The surface that this nanobody covers on UPF0235 protein C0630_08145, from Gammaproteobacteria, is made of β-strands and their adjoining loops. It mixes hydrophobic leucine and isoleucine side chains with charged groups and backbone atoms available for hydrogen bonding.

The target sequence is: MAILSTDWYRWEGDDLLLRLRVQPRAGRDQFVGPYGDQYKVRITAPPVEGKANEHLLRFLAKAFGVSREQVSLISGDSCKNKGFRIQGPRKFPISLTKP

The starting nanobody is: QVQLQESGGGLVQPGGSLRLSCAASGRISSTSDMSWFRQAPGKEREFVAVATGSGGWTFYADSVQGRFTVSRDDAKNTVYLQMNSLKPEDTAVYYCAIIQVGRNVNEPDYWGQGTQVTVSS

A model of the two together, with the target as the first chain:
Amino acid sequence: MAILSTDWYRWEGDDLLLRLRVQPRAGRDQFVGPYGDQYKVRITAPPVEGKANEHLLRFLAKAFGVSREQVSLISGDSCKNKGFRIQGPRKFPISLTKP
Amino acid sequence: QVQLQESGGGLVQPGGSLRLSCAASGRISSTSDMSWFRQAPGKEREFVAVATGSGGWTFYADSVQGRFTVSRDDAKNTVYLQMNSLKPEDTAVYYCAIIQVGRNVNEPDYWGQGTQVTVSS
């Protein structure tokens, strides 16, 4: 039996939830691709907890076409494996399916 | 006003298991996520696990991934934490918390009073 579900995103109503693996100190902000049960993303921010988190919130808001307050950190405040919630995304910079 | 009460803590041997429960009382009109945190002596409170709102999707701290399972029973407004393969490093007071949609993980709206888990030989 093929595994049909993707472990790095899920929808809760109109909210998109993501499991991201974050690589800081990159040359540019970039969605890289699926990696296990996560989606790898590179960001230019240094690996300082508060800076990386705030940078990601802004990056995701812009990339998914929502305001900053529509993006929140669910998990991973102090680690590279982070969960995010995006309320009502309007743009899709990565391939995903809404049921 | 929401009140949270944890139960199920205790003393266990390394490698043992415990199941924590946290029942919420009062009205939770827009509660999205039910989560667990812990605080060991001399350390800051840290995130352990969360079960998200209507989907019940789960996220874990790296230190407990694969050993702990969070789940929720929305009919009872109760969140559970199944803790397996316990280590001395898991010794802490465990707190449940409710985080409403739009809040970050470090901004719980409600906290429980905590339950002690002690893992020692």

All structures and binding outcomes described here are computed predictions, and none comes from an experiment. Residues are numbered sequentially along each chain, without an antibody numbering scheme.

At the start, the binder's CDR2 loop lays Trp57 and Phe59 across a patch that includes target Leu17, Arg19 and Ile74. In CDR1, Asp33 forms a salt bridge with target Arg85, while Val105 of CDR3 pairs its backbone with that of target Leu73. Each candidate is made from and compared with the reference, meaning the best design so far.

## Candidate 1

The CDR2 mutations G53L, G56L and T58I are together predicted to be strongly damaging. In the reference, both glycines lie near target Glu12, and binder Thr58 makes a backbone hydrogen bond with target Arg19. Leucines may crowd this turn or restrict its shape, but the candidate yields no reliable complex in which to check.

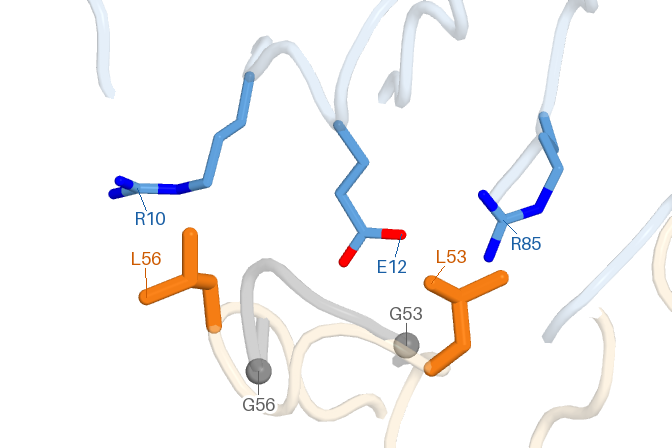
G56L and G53L near target Arg10, Glu12 and Arg85, with old side chains in gray, new ones in orange and target residues in blue. Each close-up shows one of several predicted models, with close polar atoms joined by dashes; the text follows the consensus of the predictions, so the two can differ.

## Candidate 2

For D33L, T52D and N104F, one in each CDR, the predicted effect is sharply negative. The original residues bond to target Arg85, Glu12 and the Leu73 backbone, respectively, and the mutant cannot be placed with confidence. An aspartate at binder position 52 could repel target Glu12, although its effect cannot be separated from the others.

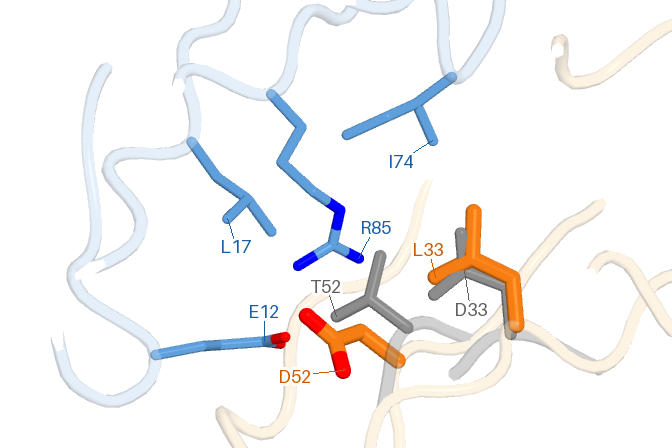
T52D and D33L, overlaid on the earlier design's pose, with target Glu12, Leu17, Ile74 and Arg85.

## Candidate 3

Combining D33L, W57M and V101Y is predicted to be advantageous. Binder Leu33 gives up the salt bridge for hydrophobic contact with target Ile74. Binder Met57 covers less than the tryptophan but still lies against target Tyr9, Arg10, Leu17 and Arg19. In CDR3, Tyr101 keeps the valine's contacts with target Arg85 and Gln87 and adds hydrogen bonds to target Asp15 and Gln87.

Binder Thr31 and Gly56 also gain backbone hydrogen bonds, to target Arg85 and Arg10 respectively. This comparison cannot divide the credit among the mutations, and all three pass into the new reference.

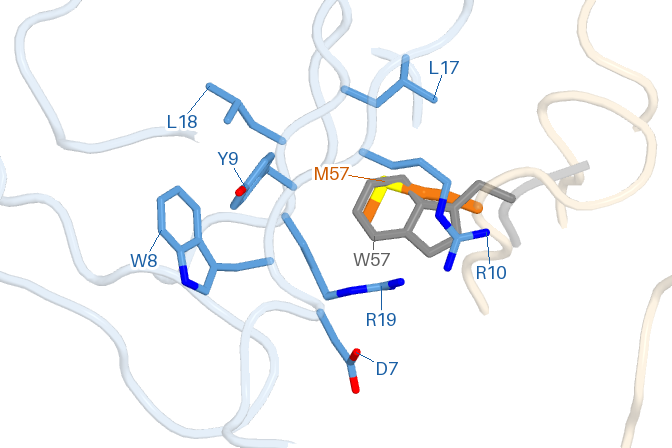
W57M beside target residues Asp7 to Arg10 and Leu17 to Arg19.

## Candidate 4

G102Q, in CDR3, is computed to be unfavorable. The glycine grazes target Ser72 and Gln87, and the glutamine only brushes the serine. Meanwhile, binder Asn104 and Val105 lose their hydrogen bonds to the backbone of target Leu73, which suggests that glycine helps the loop line up with that strand.

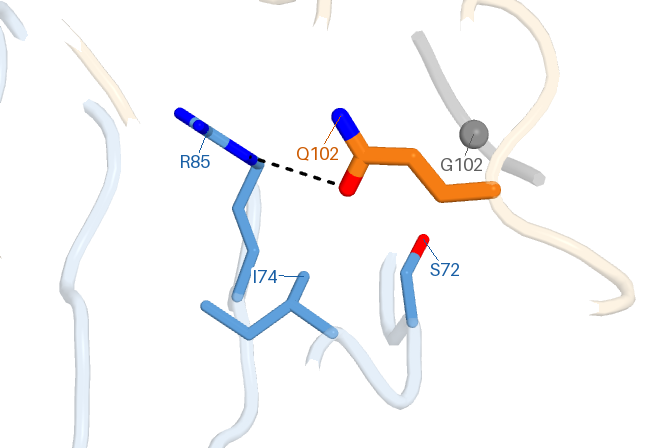
G102Q, with the old binder overlaid on the new pose, near target Ser72, Ile74 and Arg85.

## Candidate 5

With T52I, G56Y and G102L, the nanobody is much less likely to bind, by the model. Isoleucine lacks the hydroxyl that binder Thr52 can offer target Glu12, and bulky groups replace two glycines close to the target surface. Lost polarity and crowding are both plausible causes, but no dependable binding geometry emerges to distinguish them.

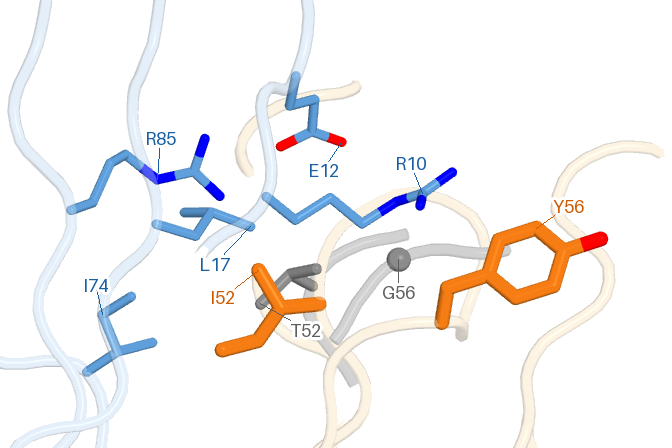
T52I and G56Y with target Arg10, Glu12, Leu17, Ile74 and Arg85.

## Candidate 6

E107D shortens an acidic side chain in CDR3 and is predicted to be neutral. Neither residue makes lasting contact with the target. The backbone hydrogen bond from binder Gly56 to target Arg10 disappears at no evident cost, and the reference keeps its glutamate.

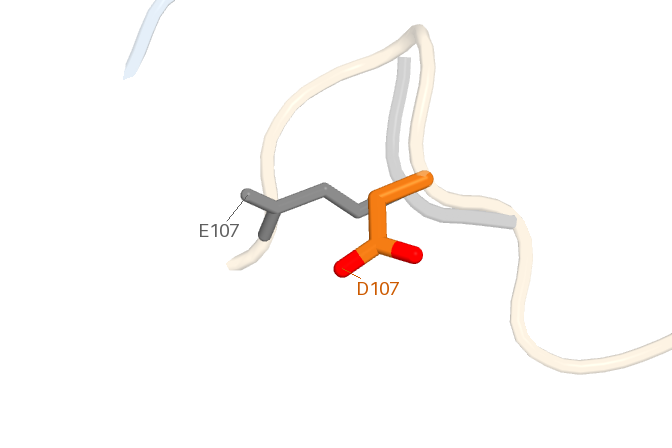
E107D, with no target residue near enough to be drawn.

## Candidate 7

The set G53I, G102T and V105W is predicted to be highly deleterious. Binder Ile53 only skims target Glu12, as the glycine does, and binder Thr102 finds no steady partner. Binder Trp105 spreads across target Leu73 to Asp77 but lacks the valine's backbone pairing. Hydrogen bonds to target Arg10 and Asp15 also vanish, so broader packing apparently fails to make up for the lost polar contacts.

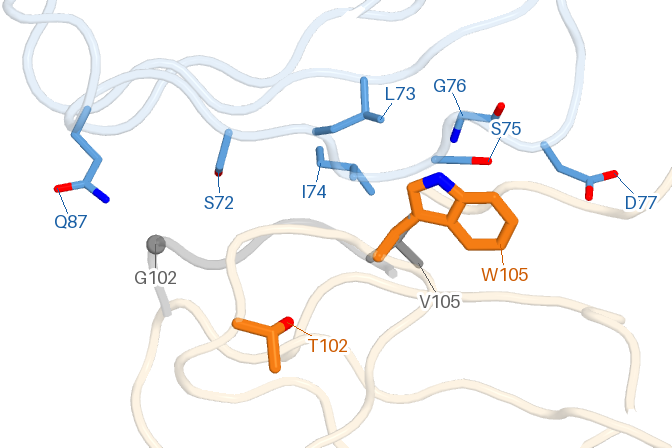
V105W and G102T beside target Ser72 to Asp77 and Gln87.

## Candidate 8

The predicted effect of S32D with G56S is positive. Binder Ser56 rests against target Glu12 and hydrogen-bonds to it, replacing the glycine's backbone bond to target Arg10. Position 32, in CDR1, has no stable target contact before or after. Binder Val105 gains packing against target Leu73 and Ser75, while binder Gly55 and Asn106 lose hydrogen bonds.

A small hydroxyl donor suits a nearby carboxylate, making the serine an attractive explanation, though it is not tested alone. Both mutations enter the reference.

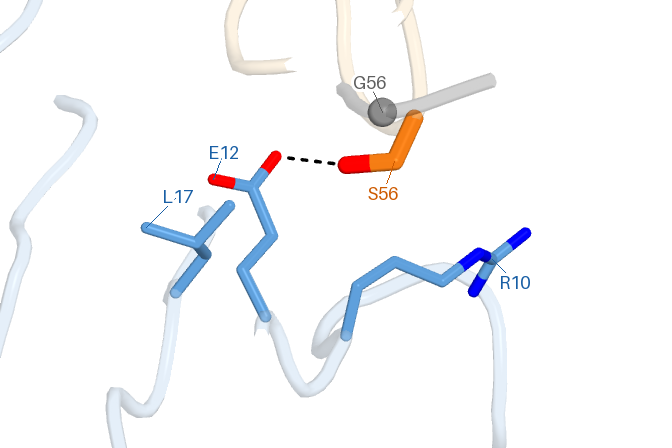
G56S with target Arg10, Glu12 and Leu17.

## Candidate 9

Together, L33W, T58D and V105H are computed to be very unfavorable. In the reference, binder Leu33 and Val105 both touch target Ile74, and binder Thr58 has its backbone bond to target Arg19. Larger rings may fit poorly around that isoleucine, but without a credible model of the complex the cause remains open.

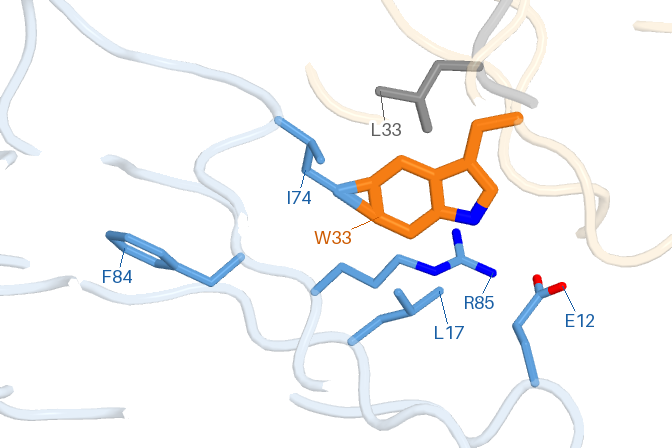
L33W among target Glu12, Leu17, Ile74, Phe84 and Arg85.

## Candidate 10

Q100R, in CDR3, is predicted to be tolerated, with no clear gain or loss. Neither glutamine nor arginine engages the target persistently, so the added charge seems to find no partner there. The mutation is not carried forward.

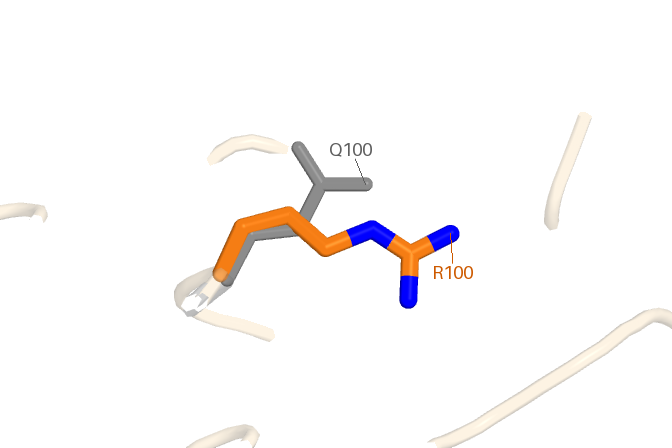
Q100R, with no target residue within drawing range.

## Candidate 11

By the model, L33D, G102H and N106W make binding far less likely. They replace the binder's hydrophobic contact with target Ile74, a flexible CDR3 glycine and a polar neighbor of target Asp77. No trustworthy pose results. Since the starting design docks with aspartate at position 33, that reversion alone seems an incomplete explanation.

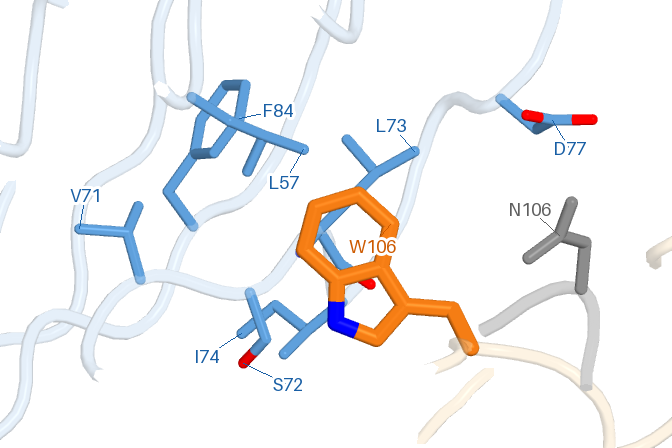
N106W, overlaid on the earlier design's pose, with target residues including Ser72, Leu73, Ile74 and Asp77.

## Candidate 12

Y101V restores the starting residue and is predicted to be severely damaging. The tyrosine hydrogen-bonds to target Asp15 and lies against target Arg85 and Gln87, whereas valine makes only glancing contacts and misses the aspartate. Binder Thr31 and Asn104 also lose hydrogen bonds. As a single change, this isolates the tyrosine's importance to the modelled interface.

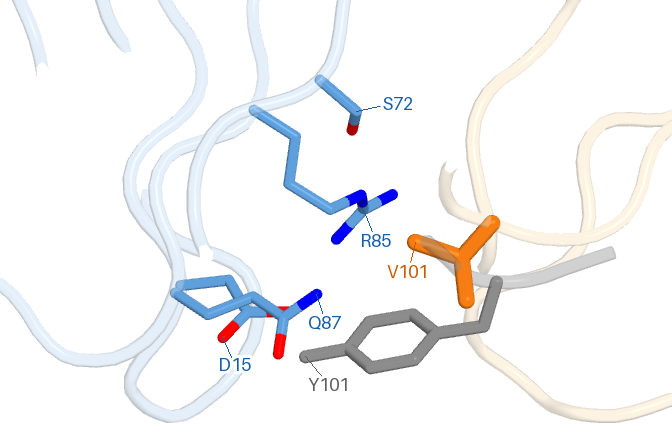
Y101V with target Asp15, Ser72, Arg85 and Gln87.

## Candidate 13

For the reversions S56G and M57W, joined by N106R, the predicted effect is negative. Binder Trp57 reaches target Trp8 and Leu18 again, and binder Arg106 forms a salt bridge with target Asp77. However, binder positions 53 and 56 both lose their hydrogen bonds to target Glu12. Those losses may outweigh the gains, though no single mutation can be blamed.

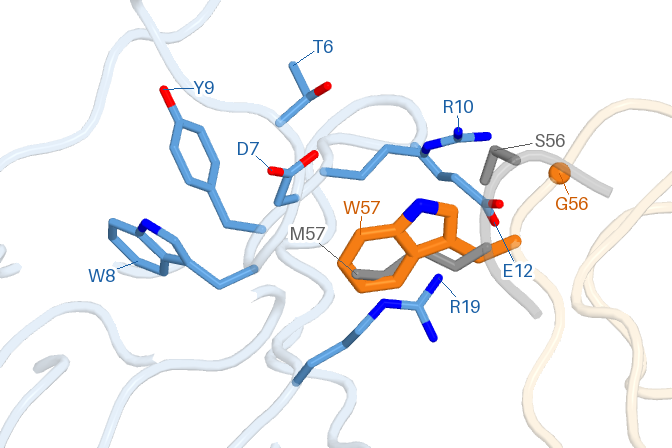
M57W and S56G beside target Thr6 to Arg10, Glu12 and Arg19.

## Candidate 14

F59T, in CDR2, is computed to be strongly unfavorable. The phenylalanine spans target Arg19, Ile74, Ser75 and Gly83, and with threonine the model finds no convincing way to seat the binder. A short polar side chain probably cannot cover the patch that the aromatic ring fills.

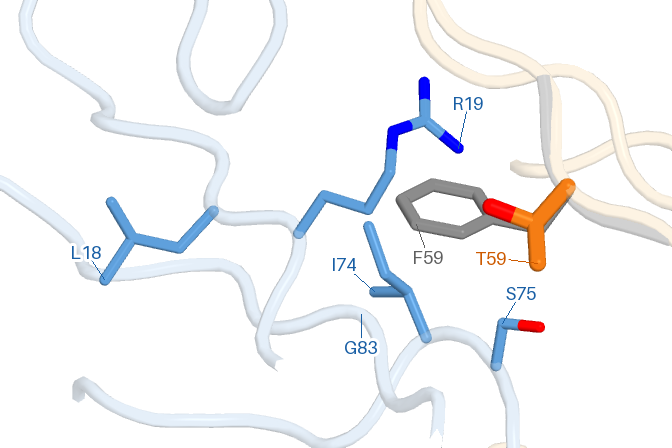
F59T, overlaid on the earlier design's pose, with target Leu18, Arg19, Ile74, Ser75 and Gly83.

## Candidate 15

Y101N is predicted to be highly deleterious. Asparagine scarcely reaches target Arg85 and loses the tyrosine's bond to target Asp15, while binder Asn104 and Val105 lose their hydrogen bonds to target Leu73. With valine also faring poorly, this position appears to need tyrosine's combination of reach, flat surface and terminal hydroxyl.

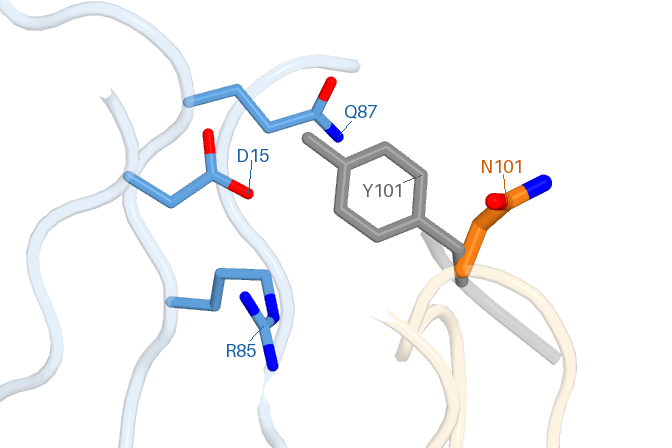
Y101N with target Asp15, Arg85 and Gln87.

## Candidate 16

I99T, near the base of CDR3, is predicted to be beneficial. Neither residue holds a contact with the target, so the gain has no direct explanation. Elsewhere, binder Phe47 gains packing against target Gly76 and Cys79, and binder Phe59 against target Asn81. Binder Thr31 and Asn104 lose hydrogen bonds, and binder Val105 some packing. The threonine may alter how the nanobody sits, and this candidate becomes the reference.

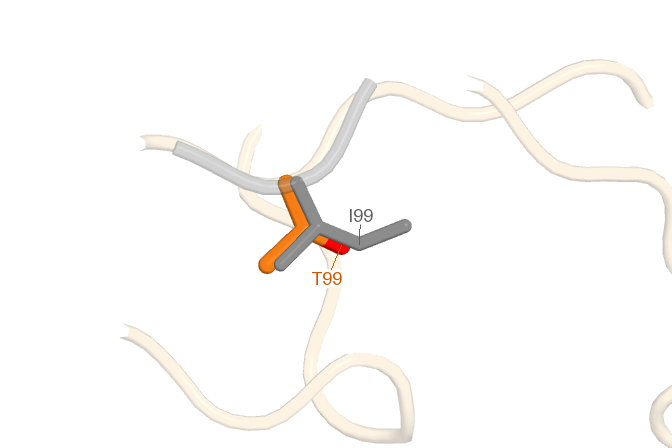
I99T, with no target residue close enough to appear.

## The resulting design

Candidate 16 is the best design overall. It carries S32D, D33L, G56S, W57M, I99T and V101Y and is, by the model, far more likely to bind than the starting nanobody, with a confidently predicted interface.

Its sequence is: QVQLQESGGGLVQPGGSLRLSCAASGRISSTDLMSWFRQAPGKEREFVAVATGSGSMTFYADSVQGRFTVSRDDAKNTVYLQMNSLKPEDTAVYYCAITQYGRNVNEPDYWGQGTQVTVSS

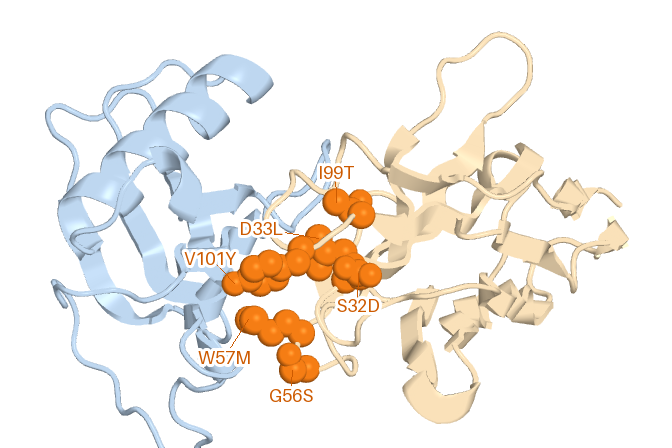
The whole final complex, with the target in pale blue, the binder in pale orange and side chains that differ from the start as orange spheres.

The predictions most clearly favor two aromatic anchors on the binder, each supported by single mutations. Phe59 covers the patch around target Arg19 and Ile74, and Tyr101 lies along target Arg85 and Gln87 to reach Asp15. Binder position 102 favors glycine, and position 99 favors threonine over isoleucine, apparently indirectly.

Evidence from combined mutations is less certain. It favors Leu33, Thr52 and Met57 on the binder against target Ile74 and Leu17, and the small Gly53 and Ser56 as hydrogen-bond partners for target Glu12. Binder Thr58 and Val105 supply backbone bonds to target Arg19 and Leu73, while binder Asn106 and the framework's Phe47 and Asp62 hold the target loop from Gly76 to Lys80.

The predictions argue against shrinking either anchor, adding bulk at binder positions 53, 56 or 102 and, more tentatively, placing an acid beside target Glu12. They favor preserving the hydrogen bonds to target Glu12, Asp15 and the Leu73 backbone over covering more surface with larger side chains.